Target, a phage family protein from Tistrella (possibly one domain of it): MTSHPDGADQAPRVTAADVDAAIVSEHFFTLGDAVSGAAPDRRVTYPASLDRVTVCVLTLHNGWVVTGKSACVSPALFDSDLGRRLARKAAVDKIWPLLGYELACRQSGGNVAWNS

Starting design, a 93-residue minibinder: GEVTEEDLREARKVLQKLKRSLDRFRERYERKAEEIRRTSKSKEEYERRLRDELEPLLMILLEMTDNYSAFSGFFESSVENYKKQKAREARNN

Predicted complex (target, then binder):
């Protein structure tokens, strides 16, 4: 949870609450959905494996977009609920370092170090 | 193909190694951010160092996160596949 164990307790840190609050929308689709949707008349064919790759798209409050994806190892045992959970987790895992960078950018060094 | 217990054990070892590498790099990224905050002498230097020193580490960290997440997802799917396989075998016997 804490971003640094070494007593930077006065420095702002990204928290789990920050991550949850950052997400303003989520969408799921398979790569099969994407290829079909992009085709002018939806009559495109594609390898069946694309139906087993799930994509999660999370849009953040600052307009940034992260994606995560998952692929099923076994075609016969594909589980769309598992695919969605794994895809979402992959996207969420990227939110943490991105919010950390955003936080650093907002700080602009603060007033303490650079006041003239 | 059929997932074996040995396959899962070997995959878990690789996953653990990737996790340790990811955690170490994340700590490097966080230390660099704190270093820049603590040692920059002006707003302009701070912003330049975020761009030149921290952002490249962020890009690497995102790539490592993607790699770990992909492997972790394959591992979890393999575990679920193994469980379903064992359940089918038990039901048929």
């Amino acid at each position: 949870m804490t971003s640094h164990p070494d007593g930077a307790d006065q420095a702002p840190r990204v928290t789990a609450a920050d991550v949850d609050a950052a997400i303003v929308s989520e969408h799921f689709f398979t790569l099969g959905d994407a290829v079909s949707g992009a085709a002018p008349d939806r009559r495109v064919t594609y390898p069946a494996s694309l139906d087993r790759v799930t994509v999660c798209v999370l849009t953040l409050h600052n307009g940034w977009v992260v994606t995560g994806k998952s692929a099923c190892v076994s075609p016969a045992l594909f589980d769309s609920d598992l695919g969605r959970r794994l895809a979402r987790k992959a996207a969420v895992d990227k939110i943490w370092p991105l919010l950390g960078y955003e936080l650093a950018c907002r700080q602009s060094g603060g007033n303490v170090a650079w006041n003239s | 193909g059929e997932v074996t217990e040995e396959d899962l054990r070997e995959a878990r070892k690789v996953l653990q190694k990737l996790k340790r590498s990811l955690d170490r790099f994340r700590e490097r990224y966080e230390r660099k951010a704190e270093e820049i905050r603590r040692t920059s002498k002006s707003k302009e230097e701070y912003e330049r160092r975020l761009r030149d020193e921290l952002e490249p580490l962020l890009m690497i960290l995102l790539e490592m996160t993607d790699n770990y997440s992909a492997f972790s997802g394959f591992f979890e799917s393999s575990v679920e596949n193994y469980k379903k396989q064992k359940a089918r075998e038990a039901r048929n016997n």

The binder lies along a largely helical site, mostly using its second helix. The site runs from the target's Leu77, Leu82 and Leu86, past the charged Asp93 and Lys94, to Pro97, Tyr101, Ala104 and the loop residue Trp114. All structures and outcomes here are computed predictions, and none has been measured. Every replacement is in the binder, and each mutant is made from and compared with the current lead, initially the starting design.

Problem: Binder Tyr46 hydrogen-bonds to the backbone of target Ala104 and rests against Ser108, Gly109 and Trp114. Does Tyr46Val make the binder less sticky?

Solution: Yes, it is predicted to be less sticky. Val46 makes no lasting contact, and the binder sits differently. Valine probably lacks the reach, and it has no hydroxyl to offer.

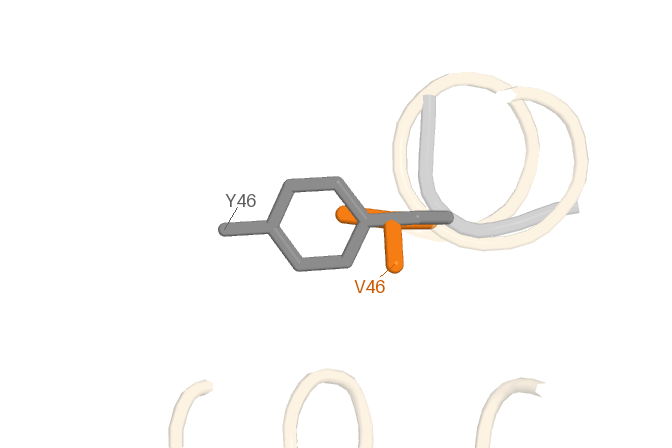
Tyr46Val, with the old binder overlaid on the new pose and the old side chain gray, the new one orange and target residues blue, though none is near enough to appear here. Each close-up shows one of several predicted models, with close polar atoms joined by dashes; some don't hold up in repeat predictions, and the text doesn't count them.

Problem: Binder Lys43, Leu54 and Lys84 touch target Trp114, Tyr101 and Leu77, respectively. Would you expect Lys43Leu/Leu54Arg/Lys84Glu to destabilise the complex?

Solution: Yes, the model suggests it is destabilised. All three contacts vanish and the pose shifts. Arginine may suit the aromatic Tyr101 less well than leucine does, but the replacements cannot be judged separately.

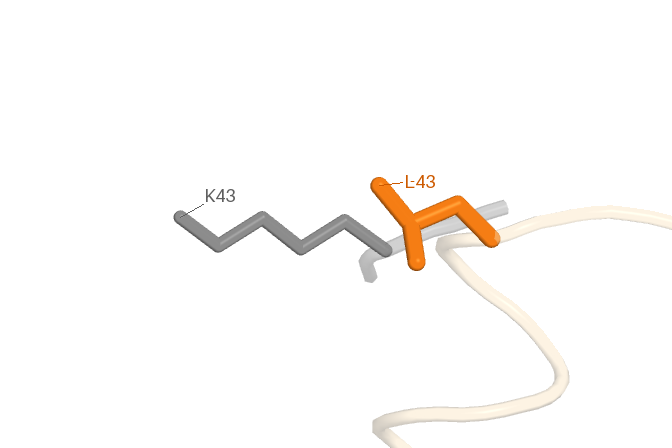
Lys43Leu, with the old binder overlaid on the new pose and no target residue near enough to draw.

Problem: Binder Ser77 only grazes target Ala71, Leu82 and Leu86. Should Ser77Tyr be considered a gain-of-binding mutant?

Solution: Yes, it gains predicted binding and becomes the current lead. Tyr77 packs against target Cys72, Leu82 and Leu86 and hydrogen-bonds to the Asp79 backbone. Its ring probably fills a hydrophobic space that serine leaves open.

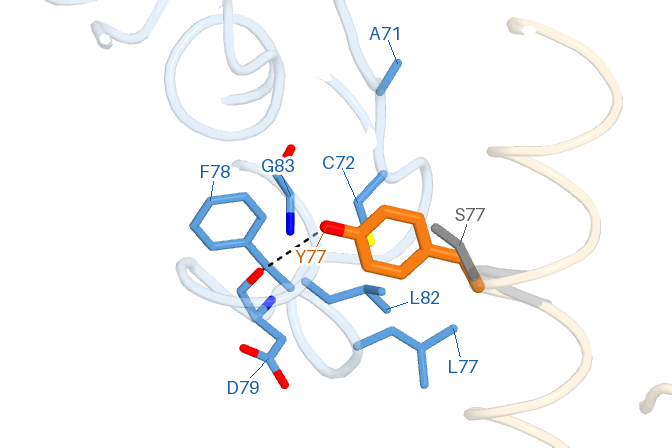
Ser77Tyr among target Ala71, Cys72, Asp79 and Leu82.

Problem: Binder Asn81 leans on target Leu77. Is Asn81Ala worse at binding than the current lead?

Solution: No, it is computed to be about equivalent, so the lead stands. Alanine keeps the same contact, suggesting that the amide adds little.

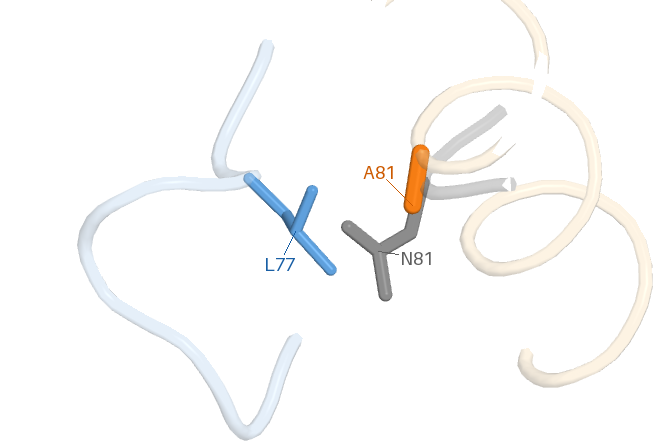
Asn81Ala beside target Leu77.

Problem: Binder Glu30 brushes target Arg13, Leu58 touches Pro97, Leu98 and Tyr101, and Leu61 touches Pro97. Does Glu30Leu/Leu58Ile/Leu61Ile hold on as well as before?

Solution: No, its predicted hold is far weaker. Positions 30 and 61 keep their partners, but Ile58 retains only Tyr101, and binder Thr65 and Asp66 stop packing against target Lys94. Isoleucine branches close to the backbone and may fit this surface poorly, though no replacement is tested alone.

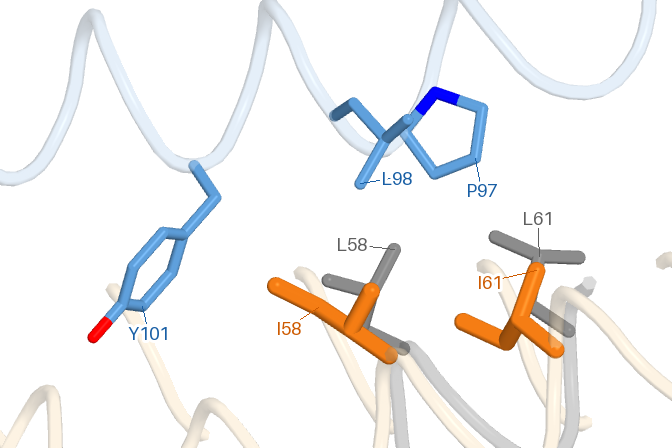
Leu58Ile and Leu61Ile facing target Pro97, Leu98 and Tyr101.

Problem: Binder Lys41 skims target Trp114 and Asn115, Tyr46 engages Ala104, Ser108 and Trp114, and Leu54 meets Tyr101. What is the expected effect of Lys41Arg/Tyr46Val/Leu54Phe?

Solution: It is expected to diminish binding. Phe54 adds target Ala104, but Arg41 has no stable partner and Val46 keeps only Ser108. Losing Tyr46 is a plausible cause, since Tyr46Val also fares worse alone.

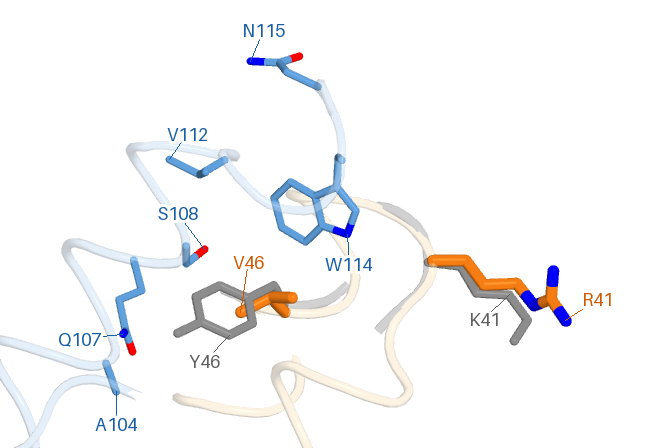
Tyr46Val and Lys41Arg near target Ala104, Ser108, Trp114 and Asn115.

Problem: Binder Ser42 grazes target Trp114, Leu58 covers Pro97, Leu98 and Tyr101, and Tyr77 engages Cys72, Asp79, Leu82 and Leu86. Does Ser42Thr/Leu58Lys/Tyr77Ser make the binder less sticky?

Solution: Yes, much less sticky in the model. The pose changes, Thr42 and Lys58 find no consistent partner, and Ser77 keeps only target Leu82. Undoing the earlier tyrosine gain and putting a charge against a hydrophobic patch probably both contribute.

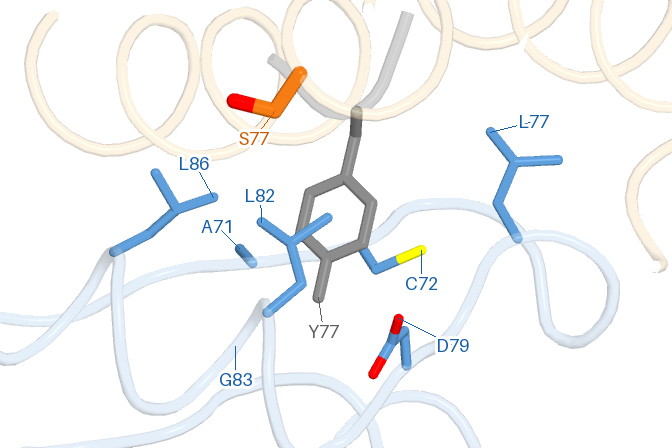
Tyr77Ser near target Cys72, Asp79, Leu82 and Leu86.

Problem: Binder Glu55 lies against target Tyr101, Thr65 touches Asp93 and Lys94, and Ser69 touches Ala90 and hydrogen-bonds to Asp93. Would you expect Glu55Leu/Thr65Ile/Ser69Asn to destabilise the complex?

Solution: No, it is predicted to be stabilised, and this becomes the current lead. Leu55 stays on target Tyr101, Ile65 adds Pro97, and Asn69 hydrogen-bonds to both Lys89 and Asp93. Extra nonpolar packing and an amide that both donates and accepts hydrogen bonds may share the credit.

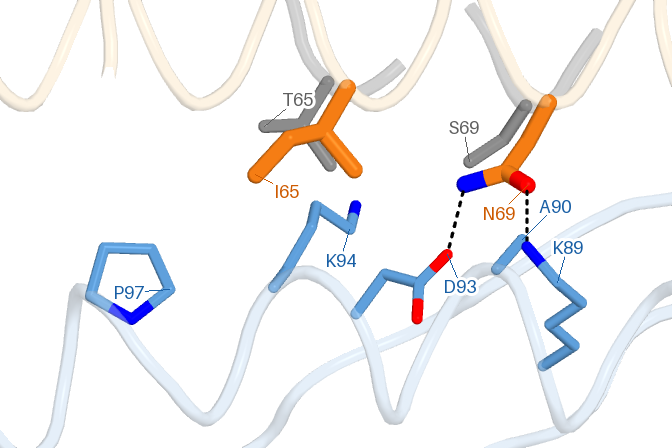
Thr65Ile and Ser69Asn with target Lys89, Ala90, Asp93, Lys94 and Pro97.

Problem: Binder Ser40 touches target Trp114, and Asp66 forms a salt bridge with Lys94. Should Ser40Gln/Asp66Trp be considered a gain-of-binding mutant?

Solution: No, the predicted loss of binding is large. Gln40 hardly reaches target Trp114, while Trp66 meets target Lys69 instead of Lys94. The missing salt bridge is a likely, though not isolated, cause.

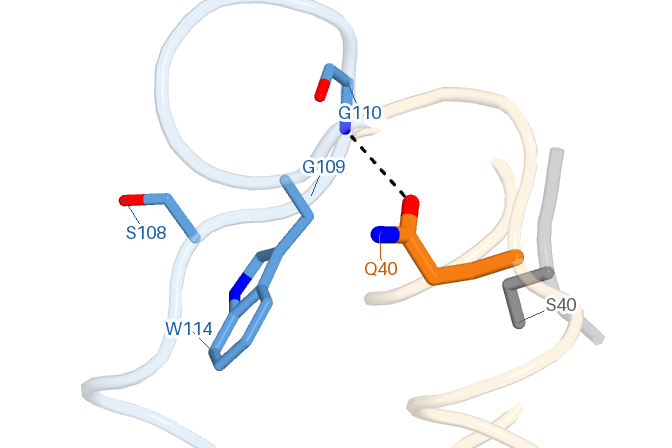
Ser40Gln near target Ser108, Gly109, Gly110 and Trp114.

Problem: Binder Asn67 has no lasting target contact, and Asn81 touches target Leu77. Is Asn67Gly/Asn81Ala worse at binding than the current lead?

Solution: No, it is predicted to be better and takes over as the lead. Gly67 still has no partner and Ala81 still touches target Leu77, so the contacts do not explain the gain. Asn81Ala alone is neutral in an earlier lead, which tentatively points to Gly67 or the combination.

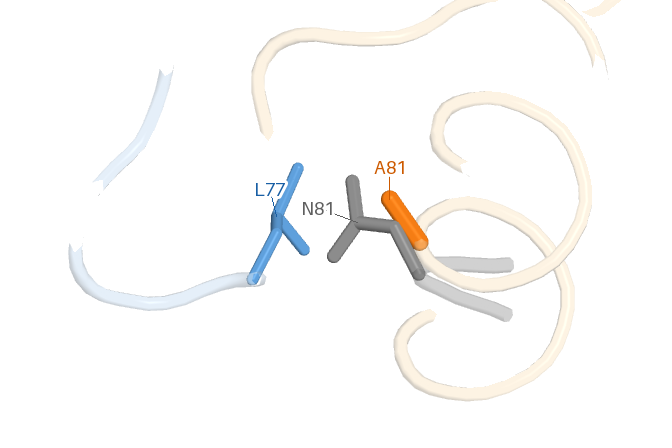
Asn81Ala next to target Leu77.

Problem: Binder Tyr46 hydrogen-bonds to the target's Ala104 backbone and packs against Ala104, Ser108 and Trp114. Does Tyr46Phe hold on as well as before?

Solution: No, it is modelled to hold on less well. Phe46 touches target Gln107, Ser108 and Trp114 but loses Ala104. Only the hydroxyl is removed, so its hydrogen bond probably matters.

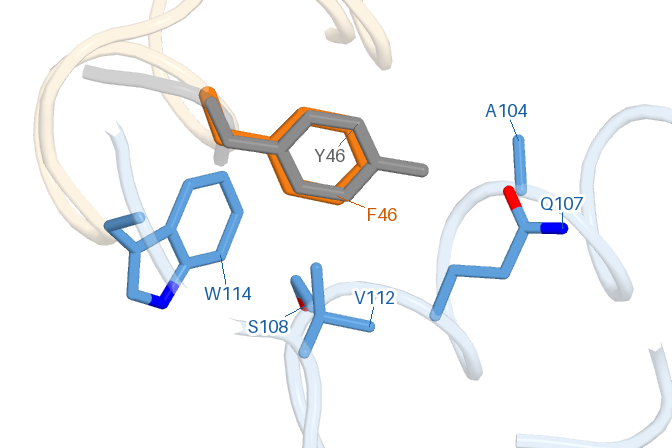
Tyr46Phe among target Ala104, Gln107, Ser108 and Trp114.

Problem: Binder Lys43 touches target Ser108 and Trp114, while Asn69 touches Ala90 and hydrogen-bonds to Lys89 and Asp93. What is the expected effect of Lys43Arg/Asn69Leu?

Solution: It is expected to diminish binding sharply. Arg43 keeps only target Trp114, and Leu69 packs against Ala90 and Asp93 without hydrogen bonds. Crowding a charged group with a nonpolar side chain may be much of the cost.

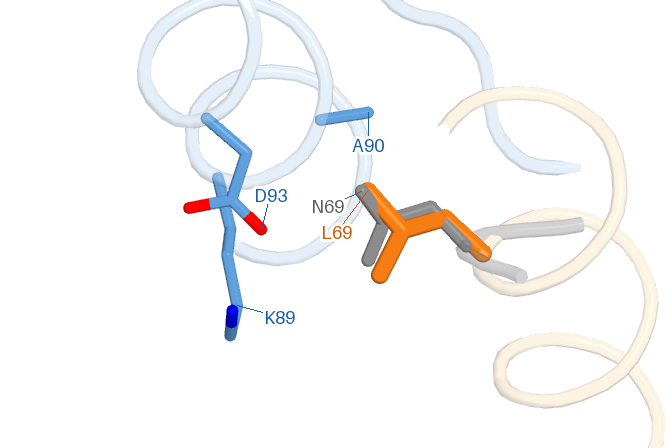
Asn69Leu facing target Lys89, Ala90 and Asp93.

Problem: Binder Arg38 brushes target Asp9, Leu62 touches Lys94 and Leu98, and Asn69 bridges Lys89 and Asp93. Does Arg38Ala/Leu62Ile/Asn69Asp make the binder less sticky?

Solution: Yes, it is computed to be less sticky. Ala38 is out of contact and Ile62 loses target Leu98. Asp69 forms a salt bridge with target Lys89 but sits near the equally negative Asp93, and repulsion may offset that gain.

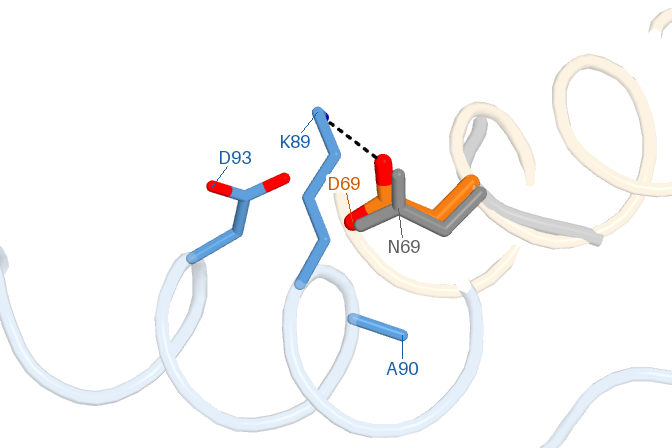
Asn69Asp with target Lys89, Ala90 and Asp93.

Problem: Binder Leu50 packs against target Tyr101, Ala104 and Cys105, with a backbone hydrogen bond to Tyr101, and Ile65 touches Asp93, Lys94 and Pro97. Would you expect Leu50Val/Ile65Glu to destabilise the complex?

Solution: Yes, destabilisation is predicted. The shorter Val50 keeps only its packing against target Tyr101, and Glu65 trades its contacts for a negative charge near Asp93. Either could account for the decline.

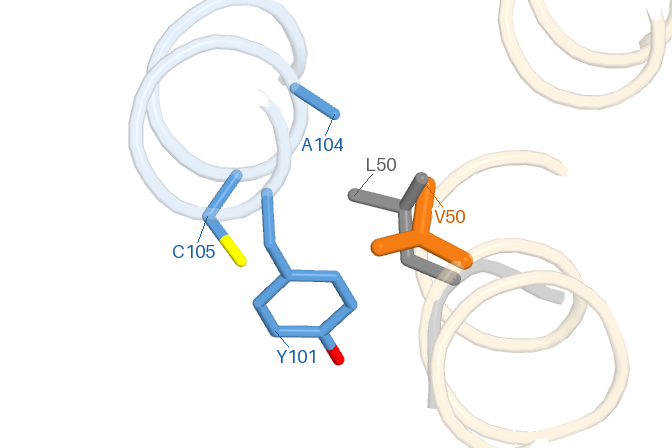
Leu50Val near target Tyr101, Ala104 and Cys105.

Problem: Binder Arg31 has no stable partner, and Leu62 touches target Lys94 and Leu98. Binder Tyr77 packs against target Cys72, Leu77, Leu82 and Leu86 and hydrogen-bonds to the Asp79 and Gly83 backbones. Should Arg31Gln/Leu62Met/Tyr77Leu be considered a gain-of-binding mutant?

Solution: No, it loses predicted binding. Gln31 and Met62 leave their contacts unchanged, whereas the binder's new Leu77 keeps only target Cys72 and Leu82. This spot seems to favor tyrosine's size and hydroxyl over hydrophobicity alone.

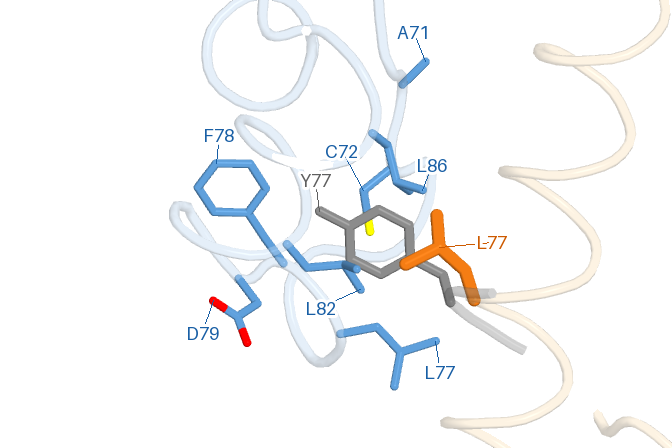
Tyr77Leu among target Cys72, Asp79, Leu82 and Leu86.

Problem: Binder Arg37 forms a salt bridge with target Asp9, and Tyr46 engages the Ala104 backbone, Ser108 and Trp114. Is Arg37Asn/Tyr46Gln worse at binding than the current lead?

Solution: No, it is predicted to be roughly equivalent, and the lead is kept. Gln46 hydrogen-bonds to target Ser108, while Asn37 takes over the bond to the Ala104 backbone. This handover may explain why losing tyrosine is tolerated here.

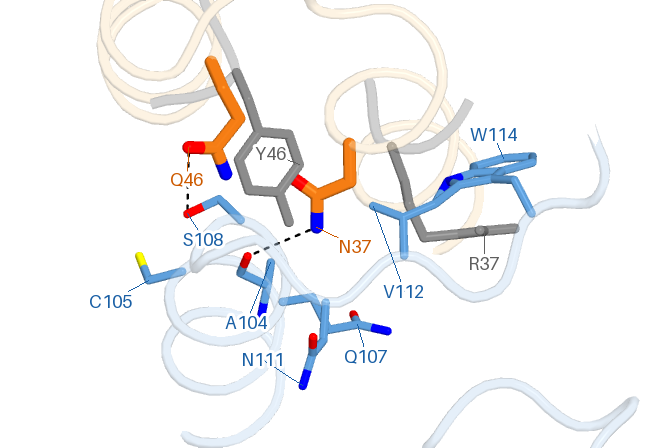
Tyr46Gln and Arg37Asn near target Ala104, Ser108 and Trp114.

Problem: Binder Asn69 touches target Ala90 and hydrogen-bonds to Lys89 and Asp93. Does Asn69Lys hold on as well as before?

Solution: No, its computed hold is weaker. Binder Lys69 forms a salt bridge with target Asp93 but approaches the positive Lys89, and binder Ile65 loses target Pro97. As with aspartate, a charge here seems to attract one neighbor while repelling the other.

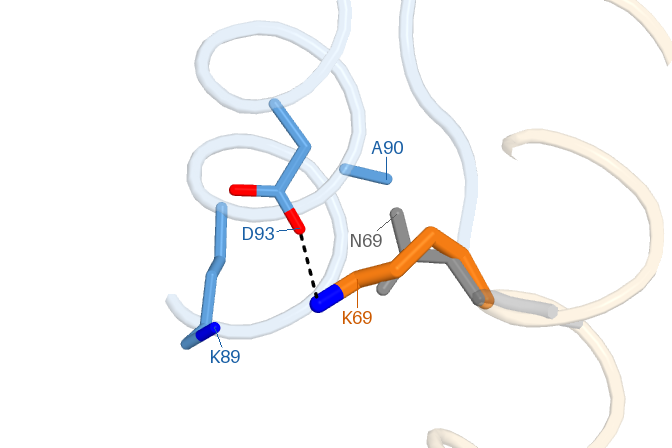
Asn69Lys beside target Lys89, Ala90 and Asp93.

The best design carries Glu55Leu/Thr65Ile/Asn67Gly/Ser69Asn/Ser77Tyr/Asn81Ala. It is predicted to bind far better than the starting design, with a confidently modelled interface.

Final design: GEVTEEDLREARKVLQKLKRSLDRFRERYERKAEEIRRTSKSKEEYERRLRDELLPLLMILLEMIDGYNAFSGFFEYSVEAYKKQKAREARNN

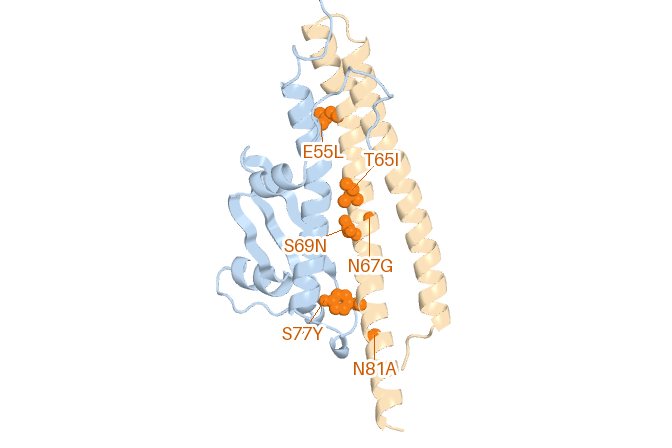
The whole final complex, with the target pale blue, the binder pale orange and side chains that differ from the start as orange spheres.

The predictions favor a tyrosine at each end of the interface. Binder Tyr77 fills the patch around target Leu82 and Leu86 while bonding to nearby backbone, and binder Tyr46 does likewise at target Ala104 and Trp114. Valine or phenylalanine at 46 falls short, while glutamine is tolerated alongside Asn37.

Between them, the predictions favor a nonpolar face of binder Leu50, Leu54, Leu55, Leu58, Leu61, Leu62 and Ile65 over the target's stretch from Lys94 to Cys105, although these positions are tested only in combinations. They also favor keeping binder Asp66 opposite target Lys94, and a neutral amide at binder 69 between target Lys89 and Asp93. Alanine suffices at binder 81. The changes to avoid, in these models, are charges on the nonpolar face, valine or isoleucine in place of its leucines, smaller side chains at 77, and a charged or purely hydrophobic residue at 69.